Client: A phenylalanine sits at the heart of this site on lipoate--protein ligase from Candidatus Thorarchaeota.

The target sequence is: MELLKVRFMRESSYKIPDGKLVKVKLQVSVGQIENIKILGDFFLHPEEAIQNIEEALIGAPEDENIIETRISNTLAEMEASFIGATARDIAKTIMIAWEANDL

My starting nanobody is: QWQLVESGGGLVQAGGSLRLSCTASGFTFSRYLMGWYRQTAGNEREWVAFIDNDGDTIYADSVKGRFTISRDNAKNTVYLQMNSLKPEDTAVYYCAAAAVDEDEPPGRFQYWGQGTPVTVSS

Modelled complex:
Amino acid sequence: MELLKVRFMRESSYKIPDGKLVKVKLQVSVGQIENIKILGDFFLHPEEAIQNIEEALIGAPEDENIIETRISNTLAEMEASFIGATARDIAKTIMIAWEANDL
Amino acid sequence: QWQLVESGGGLVQAGGSLRLSCTASGFTFSRYLMGWYRQTAGNEREWVAFIDNDGDTIYADSVKGRFTISRDNAKNTVYLQMNSLKPEDTAVYYCAAAAVDEDEPPGRFQYWGQGTPVTVSS
Repeated sequence: MELLKVRFMRESSYKIPDGKLVKVKLQVSVGQIENIKILGDFFLHPEEAIQNIEEALIGAPEDENIIETRISNTLAEMEASFIGATARDIAKTIMIAWEANDL
Repeated sequence: QWQLVESGGGLVQAGGSLRLSCTASGFTFSRYLMGWYRQTAGNEREWVAFIDNDGDTIYADSVKGRFTISRDNAKNTVYLQMNSLKPEDTAVYYCAAAAVDEDEPPGRFQYWGQGTPVTVSS
């Protein structure tokens, strides 16, 4: 059981056109997000919303639209706002990290 | 040593205007997101407006269309132009600065000014 859960972090960076830099650290198991960290020089208010977003993404499949929707729903629940990035920008950065080992 | 100094607060009649200023020192102002918060007695601070280092802005719904945040990086100063003021805008207004770092979670406000009181009379 533990040997099948070897820590493997996929990483990506995405410079949003006319925006900020987003970075993702991603762990995937059985086609689902197991762990994620979202970083970058964009702004999110309130700041604690980033943890809620990361938690809401656990279990998400490799589907950009599902990932974006989970982020958007969490933003609405928290009354949170980005500056310098959008939910779609974050979802795109996650997809880049997910697909990095396939190329 | 960092510093944020607000000015421009005062007493104004409803429907009037004020312009708040906040001058920064001791950090690289052009790399920081700047914000205005306000606080009434007995309540938590509430956000008013933010402006990032590229000049992109967001506003609380209660002030949209009436308040404008702007910045002048050459003067290390952020402004809040407050128009069509209402008695409910009465508060102590605080300037704040958030460091952003591409290798960290999205930034949080680290530096806070002393506050400048604004009173809007009916």

How do they meet?

Consultant: All structures and outcomes here are computed, not measured. That phenylalanine, target F43, lies on a strand, touching binder L33, F50, A98, P106 and F109. The binder's CDR3 loop hydrogen-bonds to target G40, backbone to backbone. Numbering is sequential along each chain.

Client: With D to E at position 52 and D to E at position 101, does the binder become less sticky?

Consultant: Yes, it is predicted to be less sticky. In CDR2, residue 52 trades contact with target I83 for a salt bridge to target K20, which loses its hydrogen bond to binder N53. Residue 101 stays peripheral. The starting design remains our template.

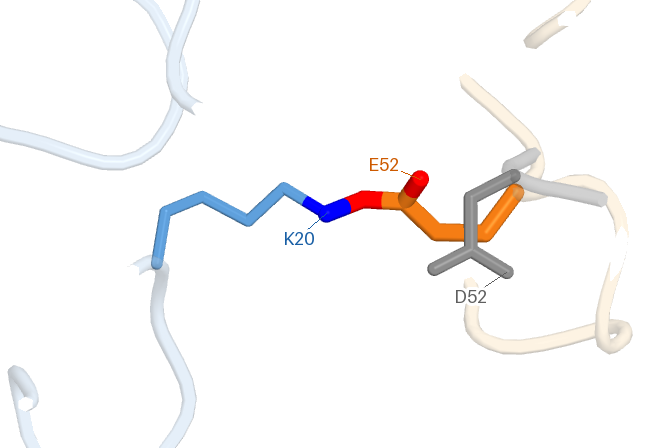
D to E at position 52 near target K20, old binder overlaid on the new pose, with the old side chain gray, the new orange and the target blue. In every panel, a dashed line is a polar contact in that particular model; a bond that most other predictions lack is treated as absent in the text.

Client: Does G to Y at position 107 leave binding unchanged?

Consultant: No, predicted binding goes down. This CDR3 tyrosine only grazes target F43 and E47, as glycine does, while binder E104 loses its backbone bond to target G40. The ring may unsettle the loop.

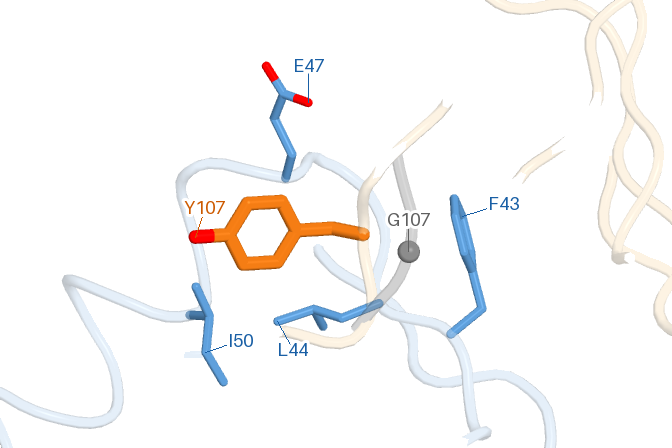
G to Y at position 107, with target F43, L44 and E47.

Client: Is the variant with E to Y at position 102 stronger than the template?

Consultant: No, it is modelled as weaker. Tyrosine keeps this CDR3 position against target L21 and D41 but loses the backbone bond to G40, a plausible cause.

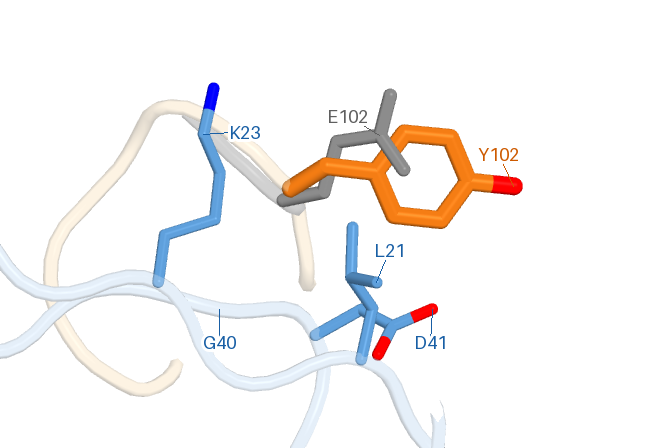
E to Y at position 102, with target L21, G40 and D41.

Client: Do E to P at position 102 and E to Q at position 104 make it less sticky?

Consultant: No, it is predicted to be stickier, and both enter the template. Both backbone bonds to target G40 survive, while residue 102 leaves target L21. Shedding negative charge near target D41 may ease repulsion.

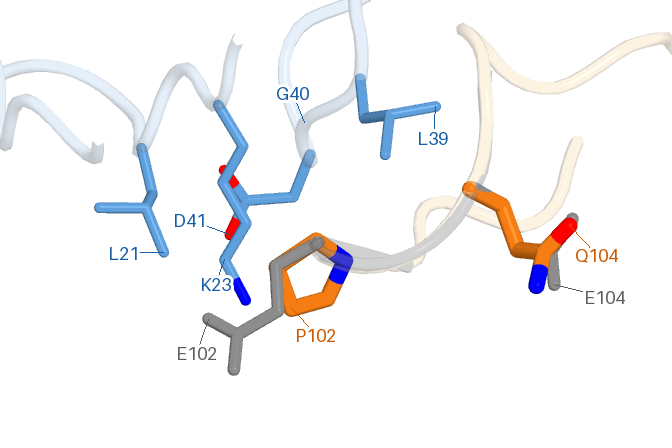
E to P at position 102 and E to Q at position 104, with target G40 and D41.

Client: Does P to E at position 102 alone leave binding unchanged?

Consultant: Yes, predicted binding is about the same, so P102 stays. Glutamate again approaches target D41 but forms a possibly compensating salt bridge with target K23. This points to Q104 as the useful half of the previous round.

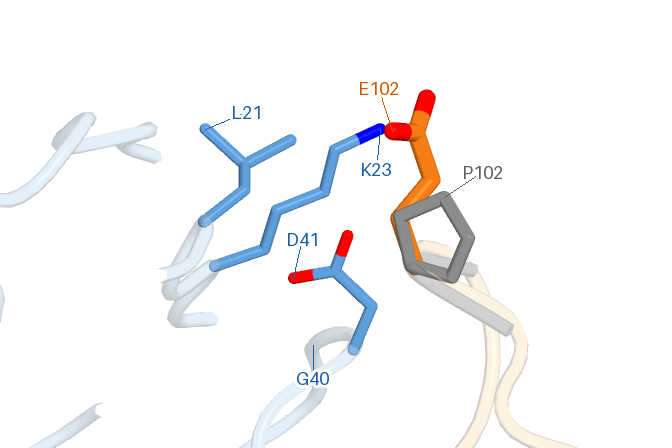
P to E at position 102, with target K23 and D41.

Client: Do L to V at position 33 and N to G at position 53 give a stronger binder?

Consultant: Yes, stronger in the predictions, and the template takes both. The smaller V33 in CDR1 still meets target F43, while target K20 loses a hydrogen bond from residue 53 and a salt bridge from binder D52. These contacts don't explain the gain.

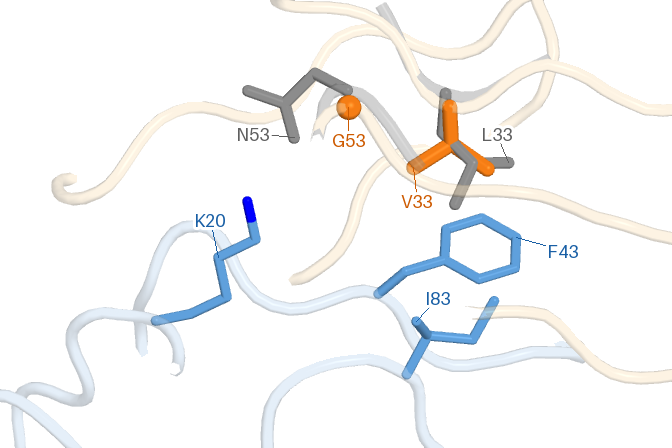
L to V at position 33 and N to G at position 53, with target K20 and F43.

Client: Is it less sticky with D to F at position 54 and I to L at position 58?

Consultant: Yes, less sticky, as modelled. In CDR2, F54 rests against target K20 without aspartate's salt bridge, while L58 keeps target I83 and adds S81. The lost charge pair may be responsible, though neither edit is isolated.

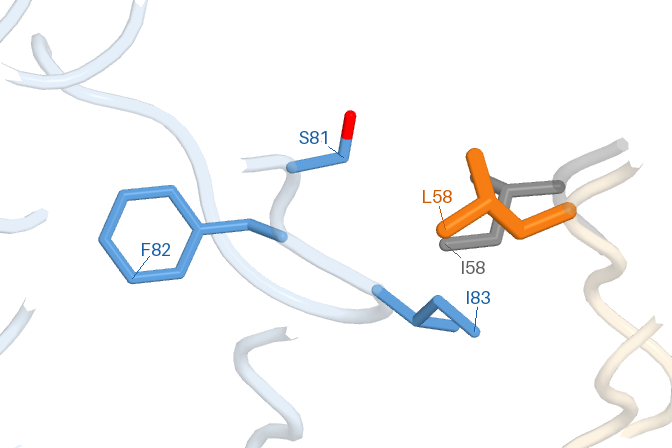
I to L at position 58, with target S81 and I83.

Client: Do P to E at position 102 and Q to E at position 104 leave binding unchanged?

Consultant: No, computed binding goes down. The backbone bonds to target G40 persist, but negative charge returns beside target D41. Again, this loop seems to fare worse carrying both glutamates.

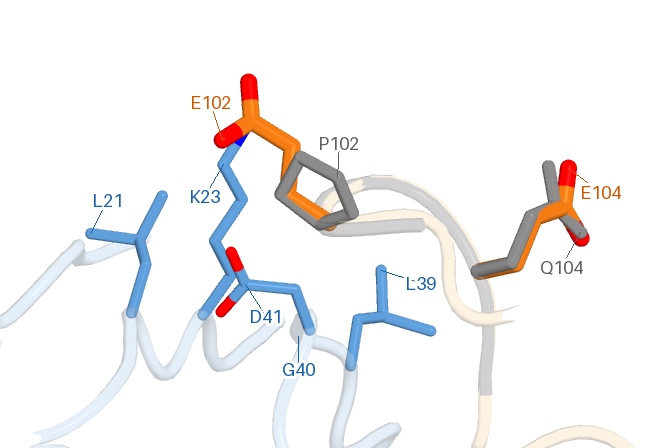
P to E at position 102 and Q to E at position 104, with target G40 and D41.

Client: Is it stronger with R to F at position 108 and F to H at position 109?

Consultant: No, it is expected to be weaker. Binder R108 lies against target E47, and F109 against target F43, whereas their replacements merely brush E47. Lost CDR3 packing probably matters.

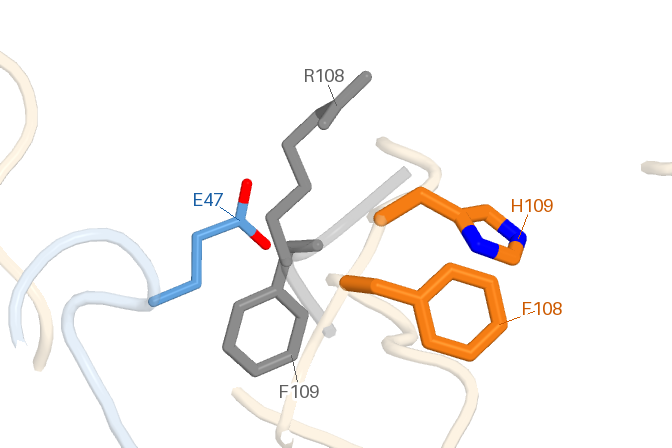
R to F at position 108 and F to H at position 109 near target E47, old binder overlaid on the new pose.

Client: Do D to L at position 52 and Q to R at position 104 reduce stickiness?

Consultant: Yes, predicted stickiness falls sharply. Residue 52 still touches target I83, and residue 104 still bonds to target G40, so the contacts leave this unexplained.

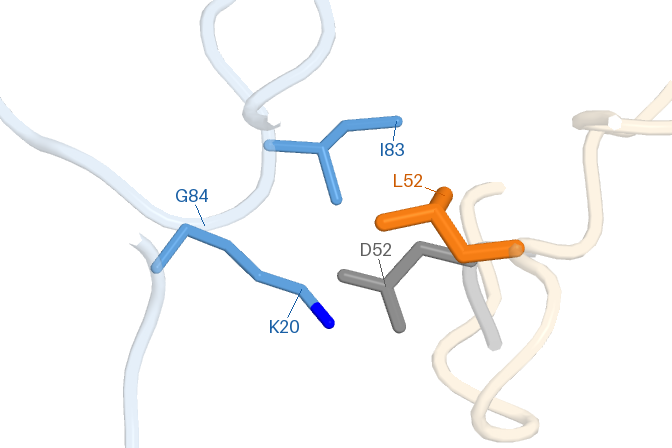
D to L at position 52, with target K20 and I83.

Client: Is binding unchanged by V to W at position 33 and V to N at position 100?

Consultant: No, modelled binding drops steeply. W33 reaches beyond target F43 to K20 and D41, and N100 adds hydrogen bonds to the target backbone at D41 and F42. But binder W47 and F50 lose target H45, suggesting that the new contacts displace existing ones.

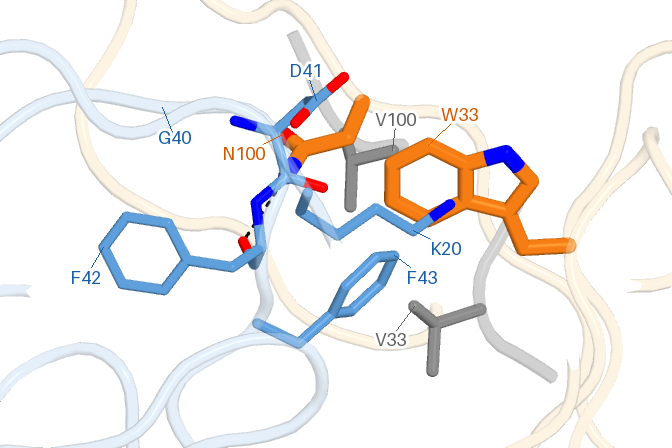
V to W at position 33 and V to N at position 100, with target K20, D41 and F43.

Client: Does R to L at position 31 strengthen the binder?

Consultant: No, it is predicted to be about equivalent, and the template stands. Neither CDR1 side chain holds a lasting target contact.

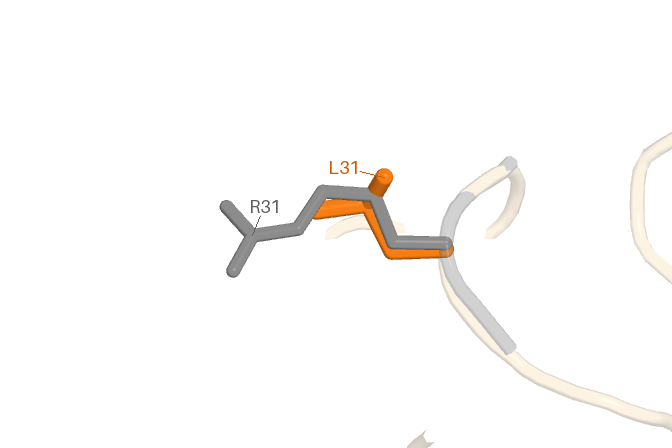
R to L at position 31, with no target residue near enough to draw.

Client: Does G to N at position 107 make it less sticky?

Consultant: No, it is modelled as about equally sticky, so glycine stays. Both residues only skim target F43 and E47. Asparagine may be easier to accommodate than tyrosine.

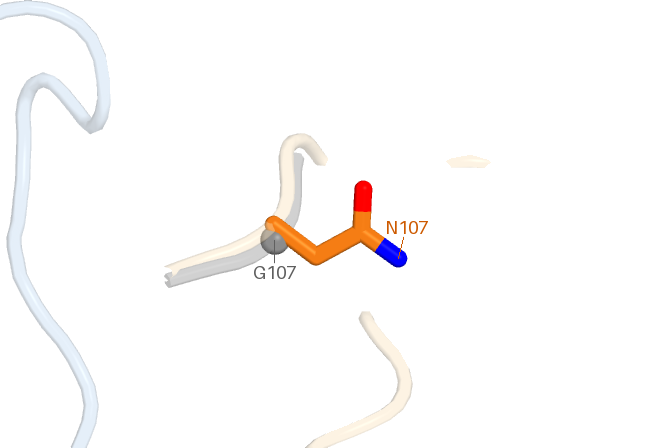
G to N at position 107, with no target residue near enough to draw.

Client: Do D to A at position 52 and P to E at position 102 leave binding unchanged?

Consultant: No, predicted binding goes far down. Alanine scarcely reaches target I83, and glutamate again sits near target D41. Since E102 alone is tolerated in an earlier template, losing D52 is the likelier cause.

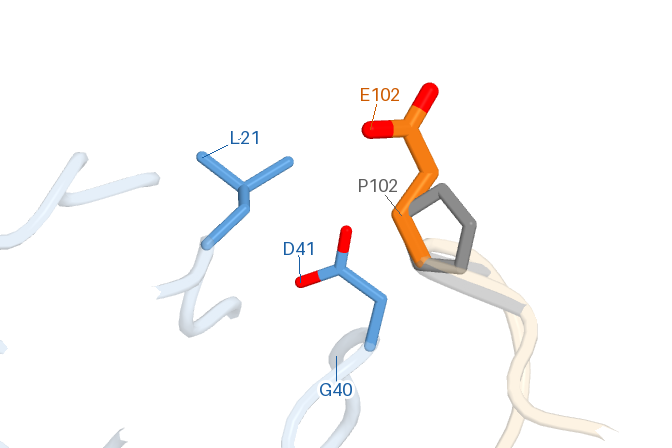
P to E at position 102, with target L21, G40 and D41.

Client: Is the variant with V to T at position 100 stronger?

Consultant: Yes, it is predicted to be stronger and becomes the template. Both CDR3 residues lie against target D41. Threonine keeps valine's branched shape, and its hydroxyl may suit that polar neighbor, though no new hydrogen bond appears.

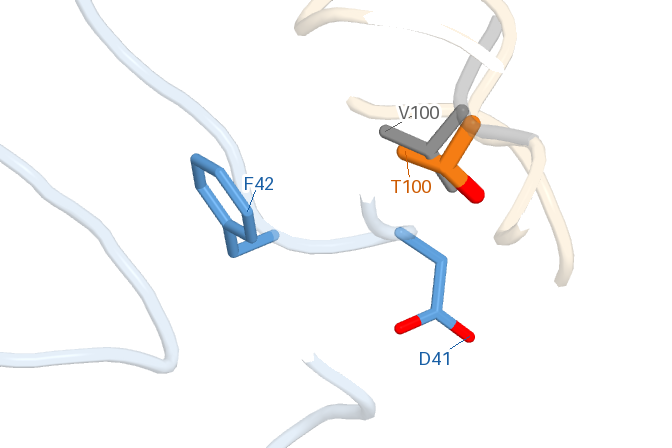
V to T at position 100, with target D41 and F42.

Client: With F to L at position 50 and D to T at position 52, is it less sticky?

Consultant: Yes, far less sticky in the predictions. L50 keeps target F43 and H45 and joins residue 52 on target I83. However, binder D54 loses its salt bridge to target K20, which may outweigh the added packing.

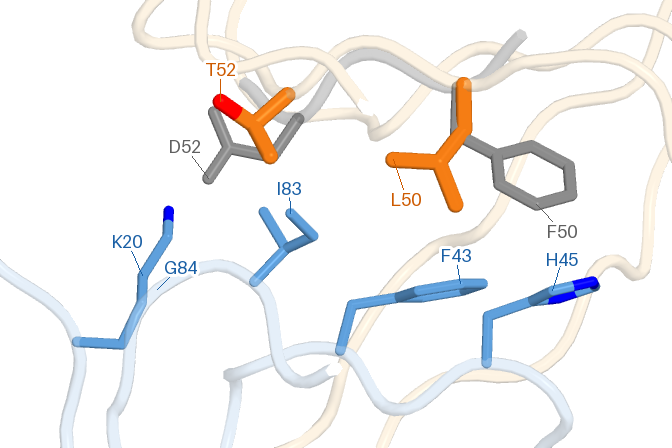
F to L at position 50 and D to T at position 52, with target K20, F43, H45 and I83.

Client: Is binding unchanged by T to N at position 100 and Q to R at position 104?

Consultant: No, computed binding falls greatly. The contacts with target D41 and G40 persist and offer no explanation. Each new residue also features in another large drop, but never alone.

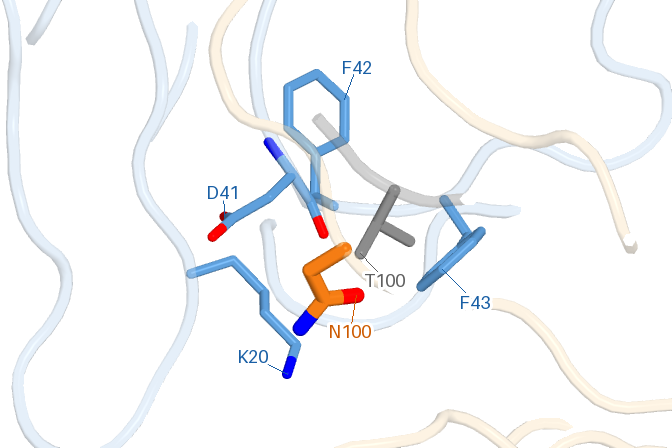
T to N at position 100, with target D41, F42 and F43.

Client: Do F to Q at position 50 and P to D at position 106 give a stronger binder?

Consultant: No, it is predicted to be far weaker, with no reliable placement on the target. In the template, F50 covers target F43 and H45, and P106 nestles against target F42, L44 and I50. Polar replacements probably suit these largely hydrophobic surfaces poorly.

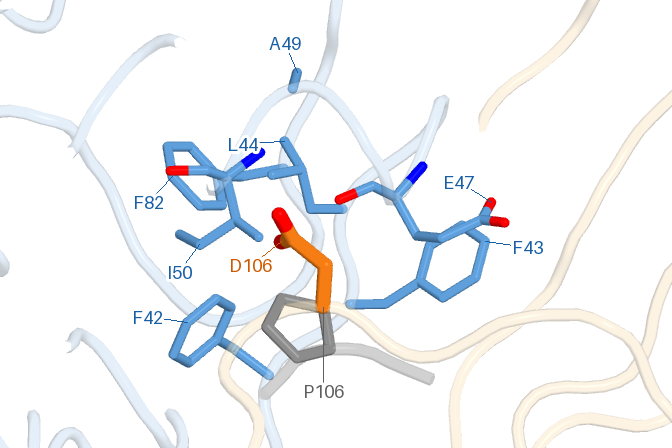
P to D at position 106, overlaid on the template's pose, with target F42, L44 and I50.

Client: Which design comes out best, and what does this target want?

Consultant: The best carries V33, G53, T100, P102 and Q104. It is predicted to bind far better than the start, with a confidently modelled interface.

Its sequence is: QWQLVESGGGLVQAGGSLRLSCTASGFTFSRYVMGWYRQTAGNEREWVAFIDGDGDTIYADSVKGRFTISRDNAKNTVYLQMNSLKPEDTAVYYCAAAATDPDQPPGRFQYWGQGTPVTVSS

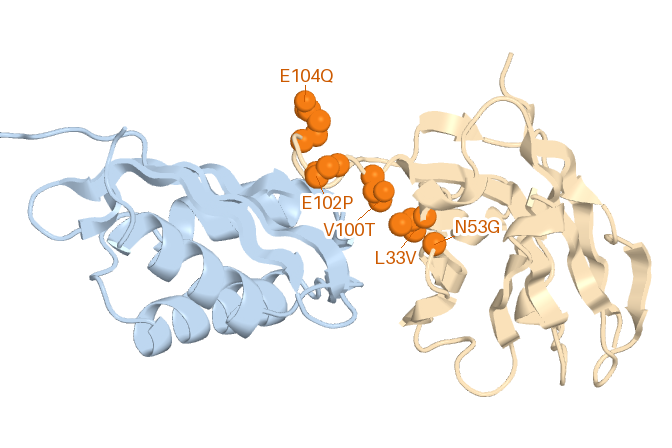
The final complex, target pale blue and binder pale orange, with changed side chains as orange spheres.

Consultant: The predictions favor hydrophobic cover: binder V33, F50 and F109 on target F43, binder W47 and F50 on target H45, and binder P106 against target F42, L44 and I50. They favor keeping binder D52 and I58 beside target I83, and aspartates at 54 and 103 paired with target K20 and K23.

Along target G40 and D41, they favor intact backbone bonds from binder positions 102 and 104, with neutral glutamine at 104 and small, polar threonine at 100. They disfavor glutamates at both 102 and 104, and tyrosine at 102 or 107. On the evidence of paired edits only, they also argue against tryptophan at 33, asparagine at 100, arginine at 104, and polar replacements at 50, 106 or 109.